# Edits to an antibody Fv against a CopG-family ribbon-helix-helix protein

The target was a CopG-family ribbon-helix-helix protein from Paracoccaceae.

Target sequence: MSYILKLPAERGEQLRQIAAAKNKTVPEIIGDYIRAEIDAQTIPADLPGVEVETTPSELKIIMPGFEGAVPLSQVRILTSALRRADDEAAPEGKEHIRNLRAGIAALSGVSVKRMGGGLKLVSPITGRKYPMAFGVAADLADQIDRATE

Starting Fv, with each chain numbered sequentially: VH: EVQLQESGPSLVKPSQTLSLTCSVTGDSITNSEWSWIRKFPGNKLEYMGYISYDGSTYYHPSLKSRISITRDTSKNQYYLQLNSVTTEDTATYYCASLYKGVWGAGTTVTVSS VL: DIVLTQSPATLSVTPGDSVSLSCRASQSISRNLHWYQQKSHESPRLLIKYANRRRSGIPSRFSGSGSGTDFTLSINSVETEDFGMYFCQQDYNLPYTFGGGTKLEIK

Modelled complex:
């Protein structure tokens, strides 16, 4: 799951300095750079190894070791959960978000559960799980939107 | 292609109920969340509320005592009722799917004696 | 309620000018900020979703940026059809809210 990159010591220290100056972690700085390159169309926006398919009635997500589907009526709930998994302090929306996530788990083949510094997608049908960082989950939400808009 | 069209009266008297219909084509209203939004003279937009895929609703707190959003899935239509209107309710009313970014043409309602 | 404050209220320009329109949220809304154009007697037209994702069919002279509380819509080389009202809208929390608008008008 994780990816290890060896850098010259000077470049590692420079990344730490940039992260400190921006009050971010080094992985977040690298993620921001990748997102800028996607916006500039240097690479495709779709996540590597992730397929999103639609039918007239449902959205299907396929990743290594995970497959899940949700009714099209619940796609906005799923994409909201993916984008807001790191949001603990939405006062007005807190109960609303919890109720939406429970509804997804009860009605769909994909649920979103927060874990550590990220989240996992869970198939309630198969029990399979796919962990991802919050930034990657936001990119998945964008990919789903492009397939269903 | 999803399309929305508002219909209803253009003039309503104060204290009466404003009733509007949104007709949706190109998708089933049970597949998404559907909104009512109004634009006042002076170009201020206000989100009024929605009806979701399962029939559950949300209403703006300032309107909660007098707004109702309902639907008829067999006609693929959803409805706005706004009770006890005043001249302050004069606006252009839109039905919309904000997720899909699709809005109706809008219908202007004047509240006047 | 999350207040979206747009500035300036009016922006007078000559076709060919490049402009930036500001939208500021009263609290962080992440990237949940969308930009609309509305011309007289028309419904709102969605330009940009999620701060910077230009909608299909929208000219490349439109671009968006920002996250958190500060967002910008940029129009590079304004064309005559671009004059009208511009609104930002957030869907981070209910009730969803709109900015007060920026009128883009010919100088």
């Amino acid at each position: 799951m994780s990816y290890i990159l060896k850098l010259p010591a000077e470049r590692g220290e420079q990344l730490r300095q940039i992260a400190a100056a921006k009050n971010k972690t080094v992985p977040e700085i690298i993620g921001d750079y990748i997102r800028a390159e996607i916006d500039a169309q240097t690479i495709p926006a779709d996540l590597p190894g992730v397929e999103v398919e639609t039918t007239p009635s449902e959205l299907k997500i396929i990743m290594p070791g995970f497959e899940g589907a949700v009714p099209l009526s619940q796609v906005r709930i799923l994409t909201s959960a993916l984008r807001r998994a790191d949001d603990e302090a939405a006062p007005e929306g807190k109960e609303h978000i919890r109720n939406l996530r429970a509804g997804i788990a009860a009605l769909s083949g994909v649920s979103v559960k927060r874990m550590g510094g990220g989240l996992k997608l869970v198939s309630p049908i198969t029990g399979r799980k796919y962990p991802m960082a919050f930034g990657v989950a936001a990119d998945l939400a964008d990919q789903i939107d492009r397939a269903t808009e | 292609e999803v399309q929305l069209q508002e219909s209803g009266p253009s003039l309503v008297k104060p204290s009466q109920t404003l009733s509007l219909t949104c007709s949706v084509t190109g998708d089933s209203i049970t597949n998404s969340e559907w909104s009512w939004i109004r634009k006042f003279p002076g170009n201020k937009l206000e989100y009024m509320g929605y009806i979701s895929y399962d029939g559950s609703t949300y209403y703006h707190p300032s309107l909660k005592s007098r707004i109702s959003i309902t639907r008829d899935t067999s006609k693929n239509q959803y409805y706005l009722q706004l009770n006890s209107v005043t001249t302050e309710d004069t606006a252009t009313y839109y039905c919309a799917s904000l997720y899909k970014g699709v809005w109706g043409a809008g219908t202007t309602v004047t509240v006047s004696s | 309620d999350i207040v979206l404050t747009q500035s300036p209220a009016t922006l007078s320009v000559t076709p060919g000018d490049s402009v930036s329109l500001s939208c500021r949220a009263s609290q962080s809304i992440s990237r949940n900020l969308h930009w609309y154009q509305q011309k007289s007697h028309e419904s709102p037209r969605l330009l940009i979703k999620y701060a910077n994702r230009r909608r299909s069919g929208i000219p490349s002279r439109f671009s968006g940026s920002g996250s958190g509380t500060d967002f910008t819509l940029s129009i590079n080389s304004v064309e005559t059809e671009d004059f009208g009202m511009y609104f930002c809208q957030q869907d981070y929390n209910l009730p969803y809210t709109f900015g007060g608008g920026t009128k883009l008008e010919i100088k």

All structures and binding outcomes below were computed by a structure prediction model, and none was measured experimentally.

## Light-chain Y50L/N52K

Light-chain Y50L/N52K was predicted to be strongly detrimental to binding relative to the starting Fv, which remained the template (the best design so far). Light-chain Y50 had rested against target R83, while its CDR-L2 neighbour N52 had grazed target D39. The mutant could not be placed reliably on the target. Leucine may have replaced the ring's packing against arginine poorly, but the two edits were not separated.

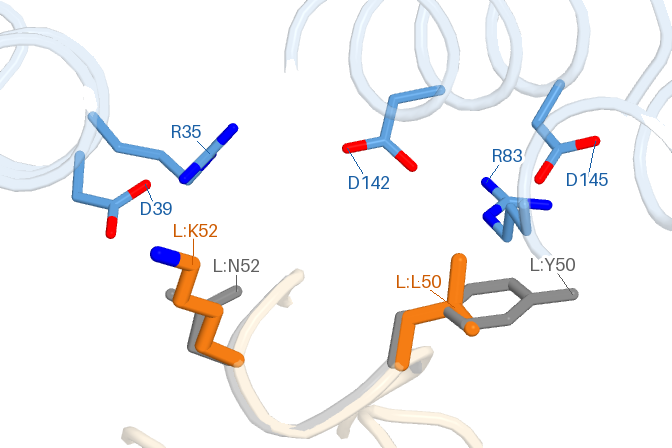
Light-chain Y50L/N52K overlaid on the template's pose, with old side chains in gray, new ones in orange and target R35, D39, R83, D142 and D145 in blue. These views use one predicted model apiece and draw its polar contacts as dashes; the text counts only contacts that most of the models share.

## Light-chain Y50N

Light-chain Y50N alone came out far behind the template in predicted binding. Tyrosine's packing on target R83 was removed, and no dependable binding arrangement emerged. This suggested that, in this template, a small amide could not stand in for the ring.

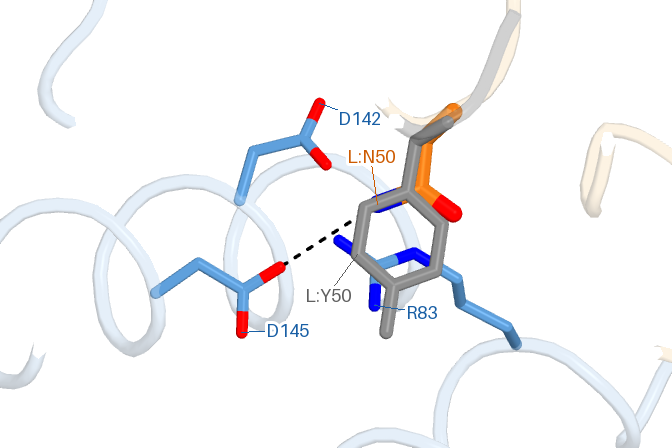
Light-chain Y50N with target R83, D142 and D145.

## Light-chain Y50R/N52I

Light-chain Y50R/N52I was expected to weaken the complex greatly and was dropped. Where the old residues had met target R83 and, faintly, D39, the new contacts could not be established. An arginine facing target R83 could have caused repulsion, although the isoleucine may also have contributed.

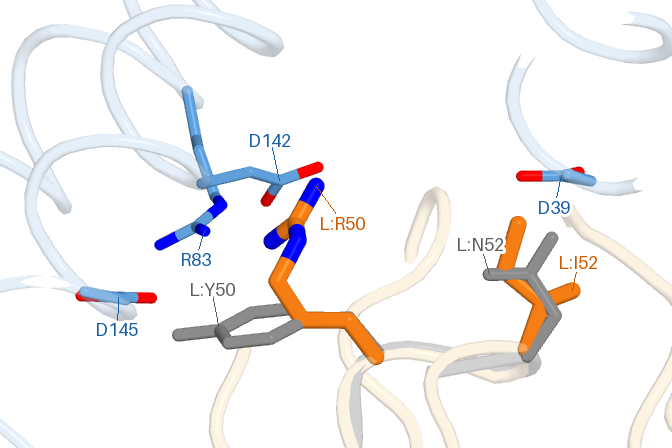
Light-chain Y50R/N52I overlaid on the template's pose, with target D39, R83, D142 and D145.

## Heavy-chain Y53A/light-chain Y92H

For predicted binding, heavy-chain Y53A/light-chain Y92H was roughly neutral, and the template stayed. In CDR-H2, alanine kept the tyrosine's contact with target S73 but lost I77. In CDR-L3, tyrosine had packed against target R84, formed a backbone hydrogen bond with it and hydrogen-bonded to D87, whereas histidine only brushed D87. The contacts did not explain why these losses cost so little.

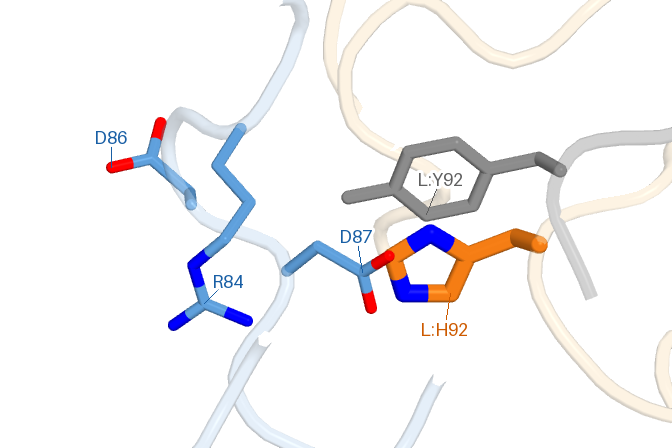
Light-chain Y92H with target R84, D86 and D87.

## Heavy-chain T30S/light-chain N52K

Heavy-chain T30S/light-chain N52K fell behind the template in the prediction. Heavy-chain residue 30 grazed target S73 as either threonine or serine. The light-chain lysine lost asparagine's faint contact with target D39 and found no stable partner, despite the complementary charge. These small changes gave no clear reason for the decline.

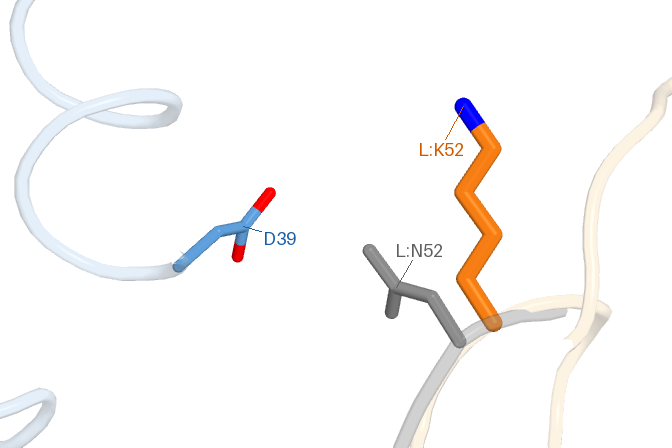
Light-chain N52K with target D39.

## Heavy-chain K100N

Heavy-chain K100N was expected to weaken the complex severely and was not kept. The CDR-H3 lysine had made only slight contact with target T148, yet the mutant had no reliable placement. Lysine's length or charge may have mattered more than that contact implied.

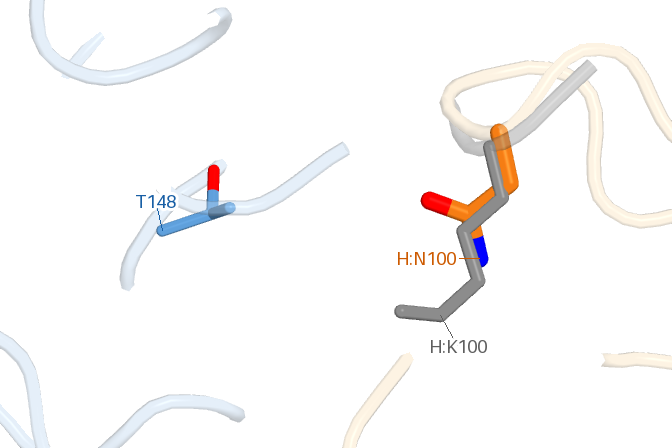
Heavy-chain K100N overlaid on the template's pose, with target T148.

## Light-chain N32D

Light-chain N32D was beneficial for predicted binding and entered the template. The CDR-L1 asparagine had lacked a consistent partner, whereas aspartate formed a salt bridge with target R84. Adding a negative charge with little change in size probably suited this arginine-rich helix. Elsewhere, light-chain R53 no longer sat near the like charge of target R83, and light-chain Y96 lost its hydrogen bond to target R76.

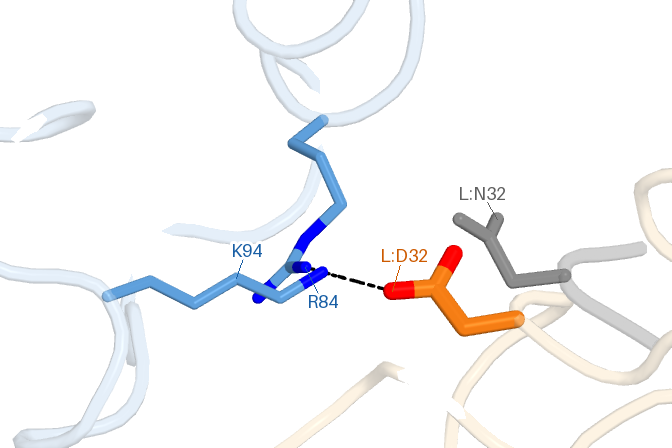
Light-chain N32D with target R84 and K94.

## Heavy-chain W34R/light-chain N93D

Heavy-chain W34R/light-chain N93D came out ahead of the template in modelled binding, and both edits were carried forward. Heavy-chain residue 34, in CDR-H1, had no persistent target contact before or after. In CDR-L3, asparagine had packed against target P91, while aspartate only skimmed E92. Heavy-chain K100 also lost a hydrogen bond to the backbone of target T148, and light-chain K49 lost a salt bridge to target E149. The contacts did not account for the gain, and neither edit could be credited alone.

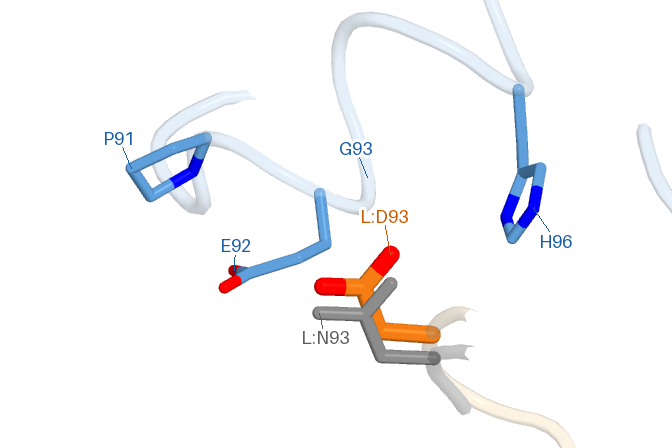
Light-chain N93D with target P91, E92, G93 and H96.

## Light-chain R31E/Y96L

Light-chain R31E/Y96L was expected to weaken the complex sharply and was discarded. In the template, light-chain R31 formed a salt bridge with target D86 and a hydrogen bond to the backbone of target R83, while light-chain Y96 lightly touched target R76. The mutant's position was uncertain. Glutamate might have been repelled by target D86, though loss of the CDR-L3 tyrosine could also have mattered.

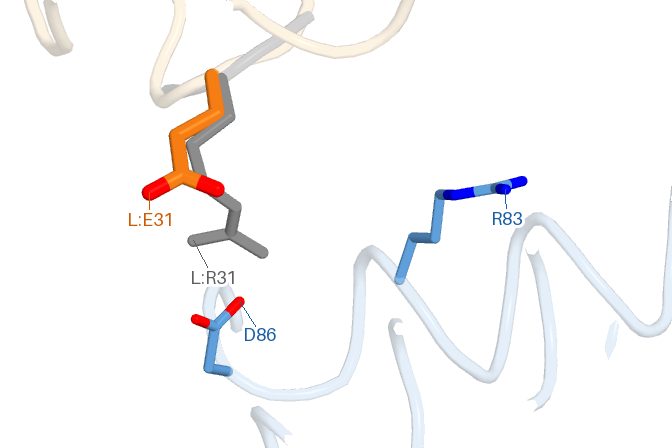
Light-chain R31E overlaid on the template's pose, with target R83 and D86.

## Heavy-chain Y99F/light-chain R31M

Heavy-chain Y99F/light-chain R31M was detrimental to computed binding, leaving the template in place. In CDR-H3, phenylalanine still lay against target R76 but lost tyrosine's packing on D145 and its hydrogen bonds to T79 and D145. The light-chain methionine kept neither of arginine's bonds to target R83 and D86, and light-chain R53 again approached the like-charged target R83. Lost polar bonds at either site plausibly explained the decline.

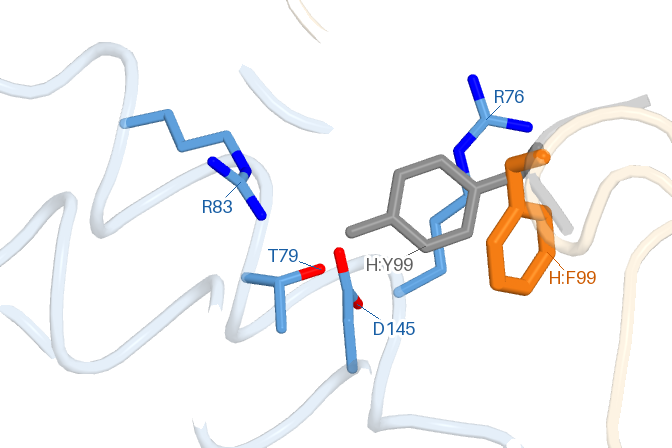
Heavy-chain Y99F with target R76, T79, R83 and D145.

## Light-chain Y50N/S56D

Light-chain Y50N/S56D was predicted to outperform the template and replaced it. Asparagine preserved the tyrosine's packing against target R83 and added a hydrogen bond to it. Farther along CDR-L2, serine had grazed target R146, but aspartate made no lasting contact.

Nearby, light-chain R53 left target R35 and gained a salt bridge with E149, although it also neared the positive R146. Light-chain K49 lost a salt bridge to target D145. Because Y50N alone had fared badly in the starting Fv, its effect apparently depended on S56D, the edits adopted in between, or both.

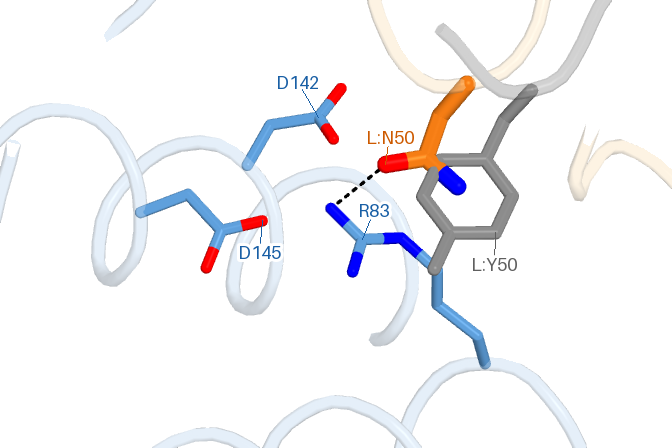
Light-chain Y50N with target R83, D142 and D145.

## Light-chain R55K

Light-chain R55K was expected to leave the strength of the complex about unchanged and was not adopted. The CDR-L2 arginine had scarcely reached target E149, whereas lysine formed a salt bridge with it. The added pairing may have offered little because light-chain R53 already engaged that glutamate.

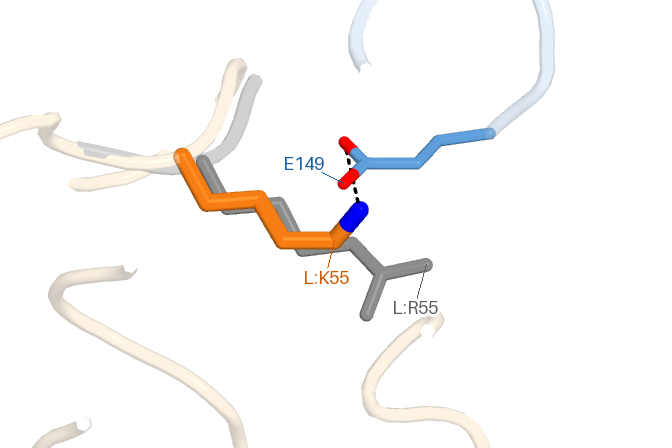
Light-chain R55K with target E149.

## Heavy-chain E33D/light-chain S30V

Heavy-chain E33D/light-chain S30V was highly detrimental to predicted binding. The CDR-H1 glutamate had formed a salt bridge with target R76, and the CDR-L1 serine had brushed target D87. No trustworthy arrangement was found for the mutant. Aspartate, one methylene shorter, may have fallen short of target R76, but an effect of the valine could not be excluded.

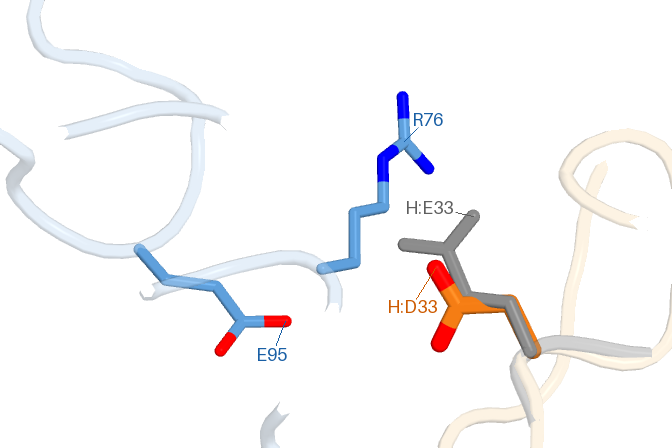
Heavy-chain E33D overlaid on the template's pose, with target R76 and E95.

## Light-chain N52T/R53L

Light-chain N52T/R53L finished far behind the template in the prediction, with its contacts unresolved. Light-chain N52 had only skimmed target R35 and D39, whereas light-chain R53 had packed against target D142 and R146 and paired with E149. Removing a long, positive side chain from this largely acidic patch seemed the likelier cause, although neither edit was tried alone.

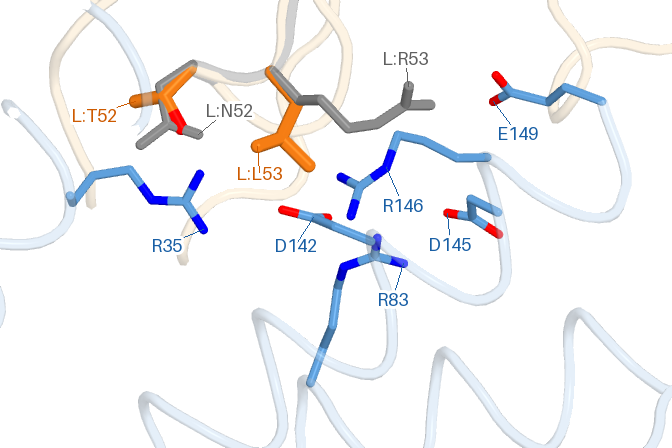
Light-chain N52T/R53L overlaid on the template's pose, with target R35, R83, D142, D145, R146 and E149.

## Heavy-chain W34R/light-chain N32D/Y50N/S56D/N93D

The best design overall carried heavy-chain W34R and light-chain N32D/Y50N/S56D/N93D. It was predicted to bind far better than the starting Fv, and its interface was modelled with moderate confidence.

Final Fv: VH: EVQLQESGPSLVKPSQTLSLTCSVTGDSITNSERSWIRKFPGNKLEYMGYISYDGSTYYHPSLKSRISITRDTSKNQYYLQLNSVTTEDTATYYCASLYKGVWGAGTTVTVSS VL: DIVLTQSPATLSVTPGDSVSLSCRASQSISRDLHWYQQKSHESPRLLIKNANRRRDGIPSRFSGSGSGTDFTLSINSVETEDFGMYFCQQDYDLPYTFGGGTKLEIK

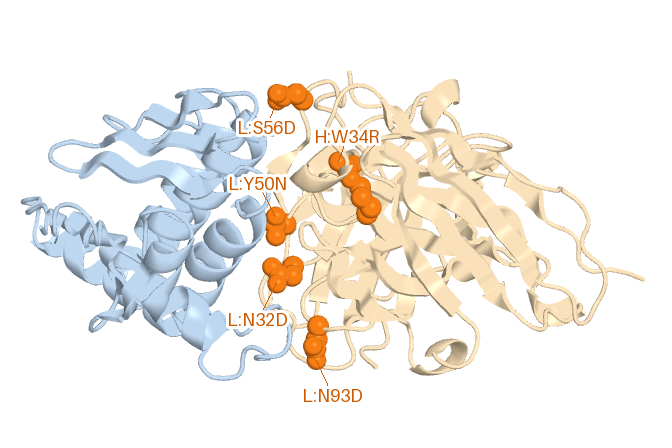
The whole final complex, with the target in pale blue, the Fv in pale orange and side chains that differ from the start as orange spheres.

## What the predictions favored

The predictions favored acidic side chains facing target R76 and R84. Heavy-chain E33 and light-chain D91 paired with the former, and light-chain D32, the only gain traced to a single edit, paired with the latter. Heavy-chain Y99 supplied a ring and a hydroxyl, packing against target R76 and D145 and hydrogen-bonding to T79, R83 and D145. Light-chain Y96 also hydrogen-bonded to target R76. At light-chain position 50, facing target R83, tyrosine was preferred in the starting Fv, and asparagine was favored only alongside the other adopted edits.

Long, basic side chains appeared preferable at light-chain R53, beside target D142 and E149, and at light-chain R31 and heavy-chain K100. Heavy-chain Y53 and light-chain Y92 contacted the target but tolerated joint replacement.

The predictions disfavored heavy-chain K100N and mutants that shortened heavy-chain E33, removed the hydroxyl of heavy-chain Y99, or replaced light-chain R31, N52 or R53, although all but the first were judged from paired edits. A new salt bridge did not guarantee better predicted binding, and an edit's outcome in one template did not settle its value in another.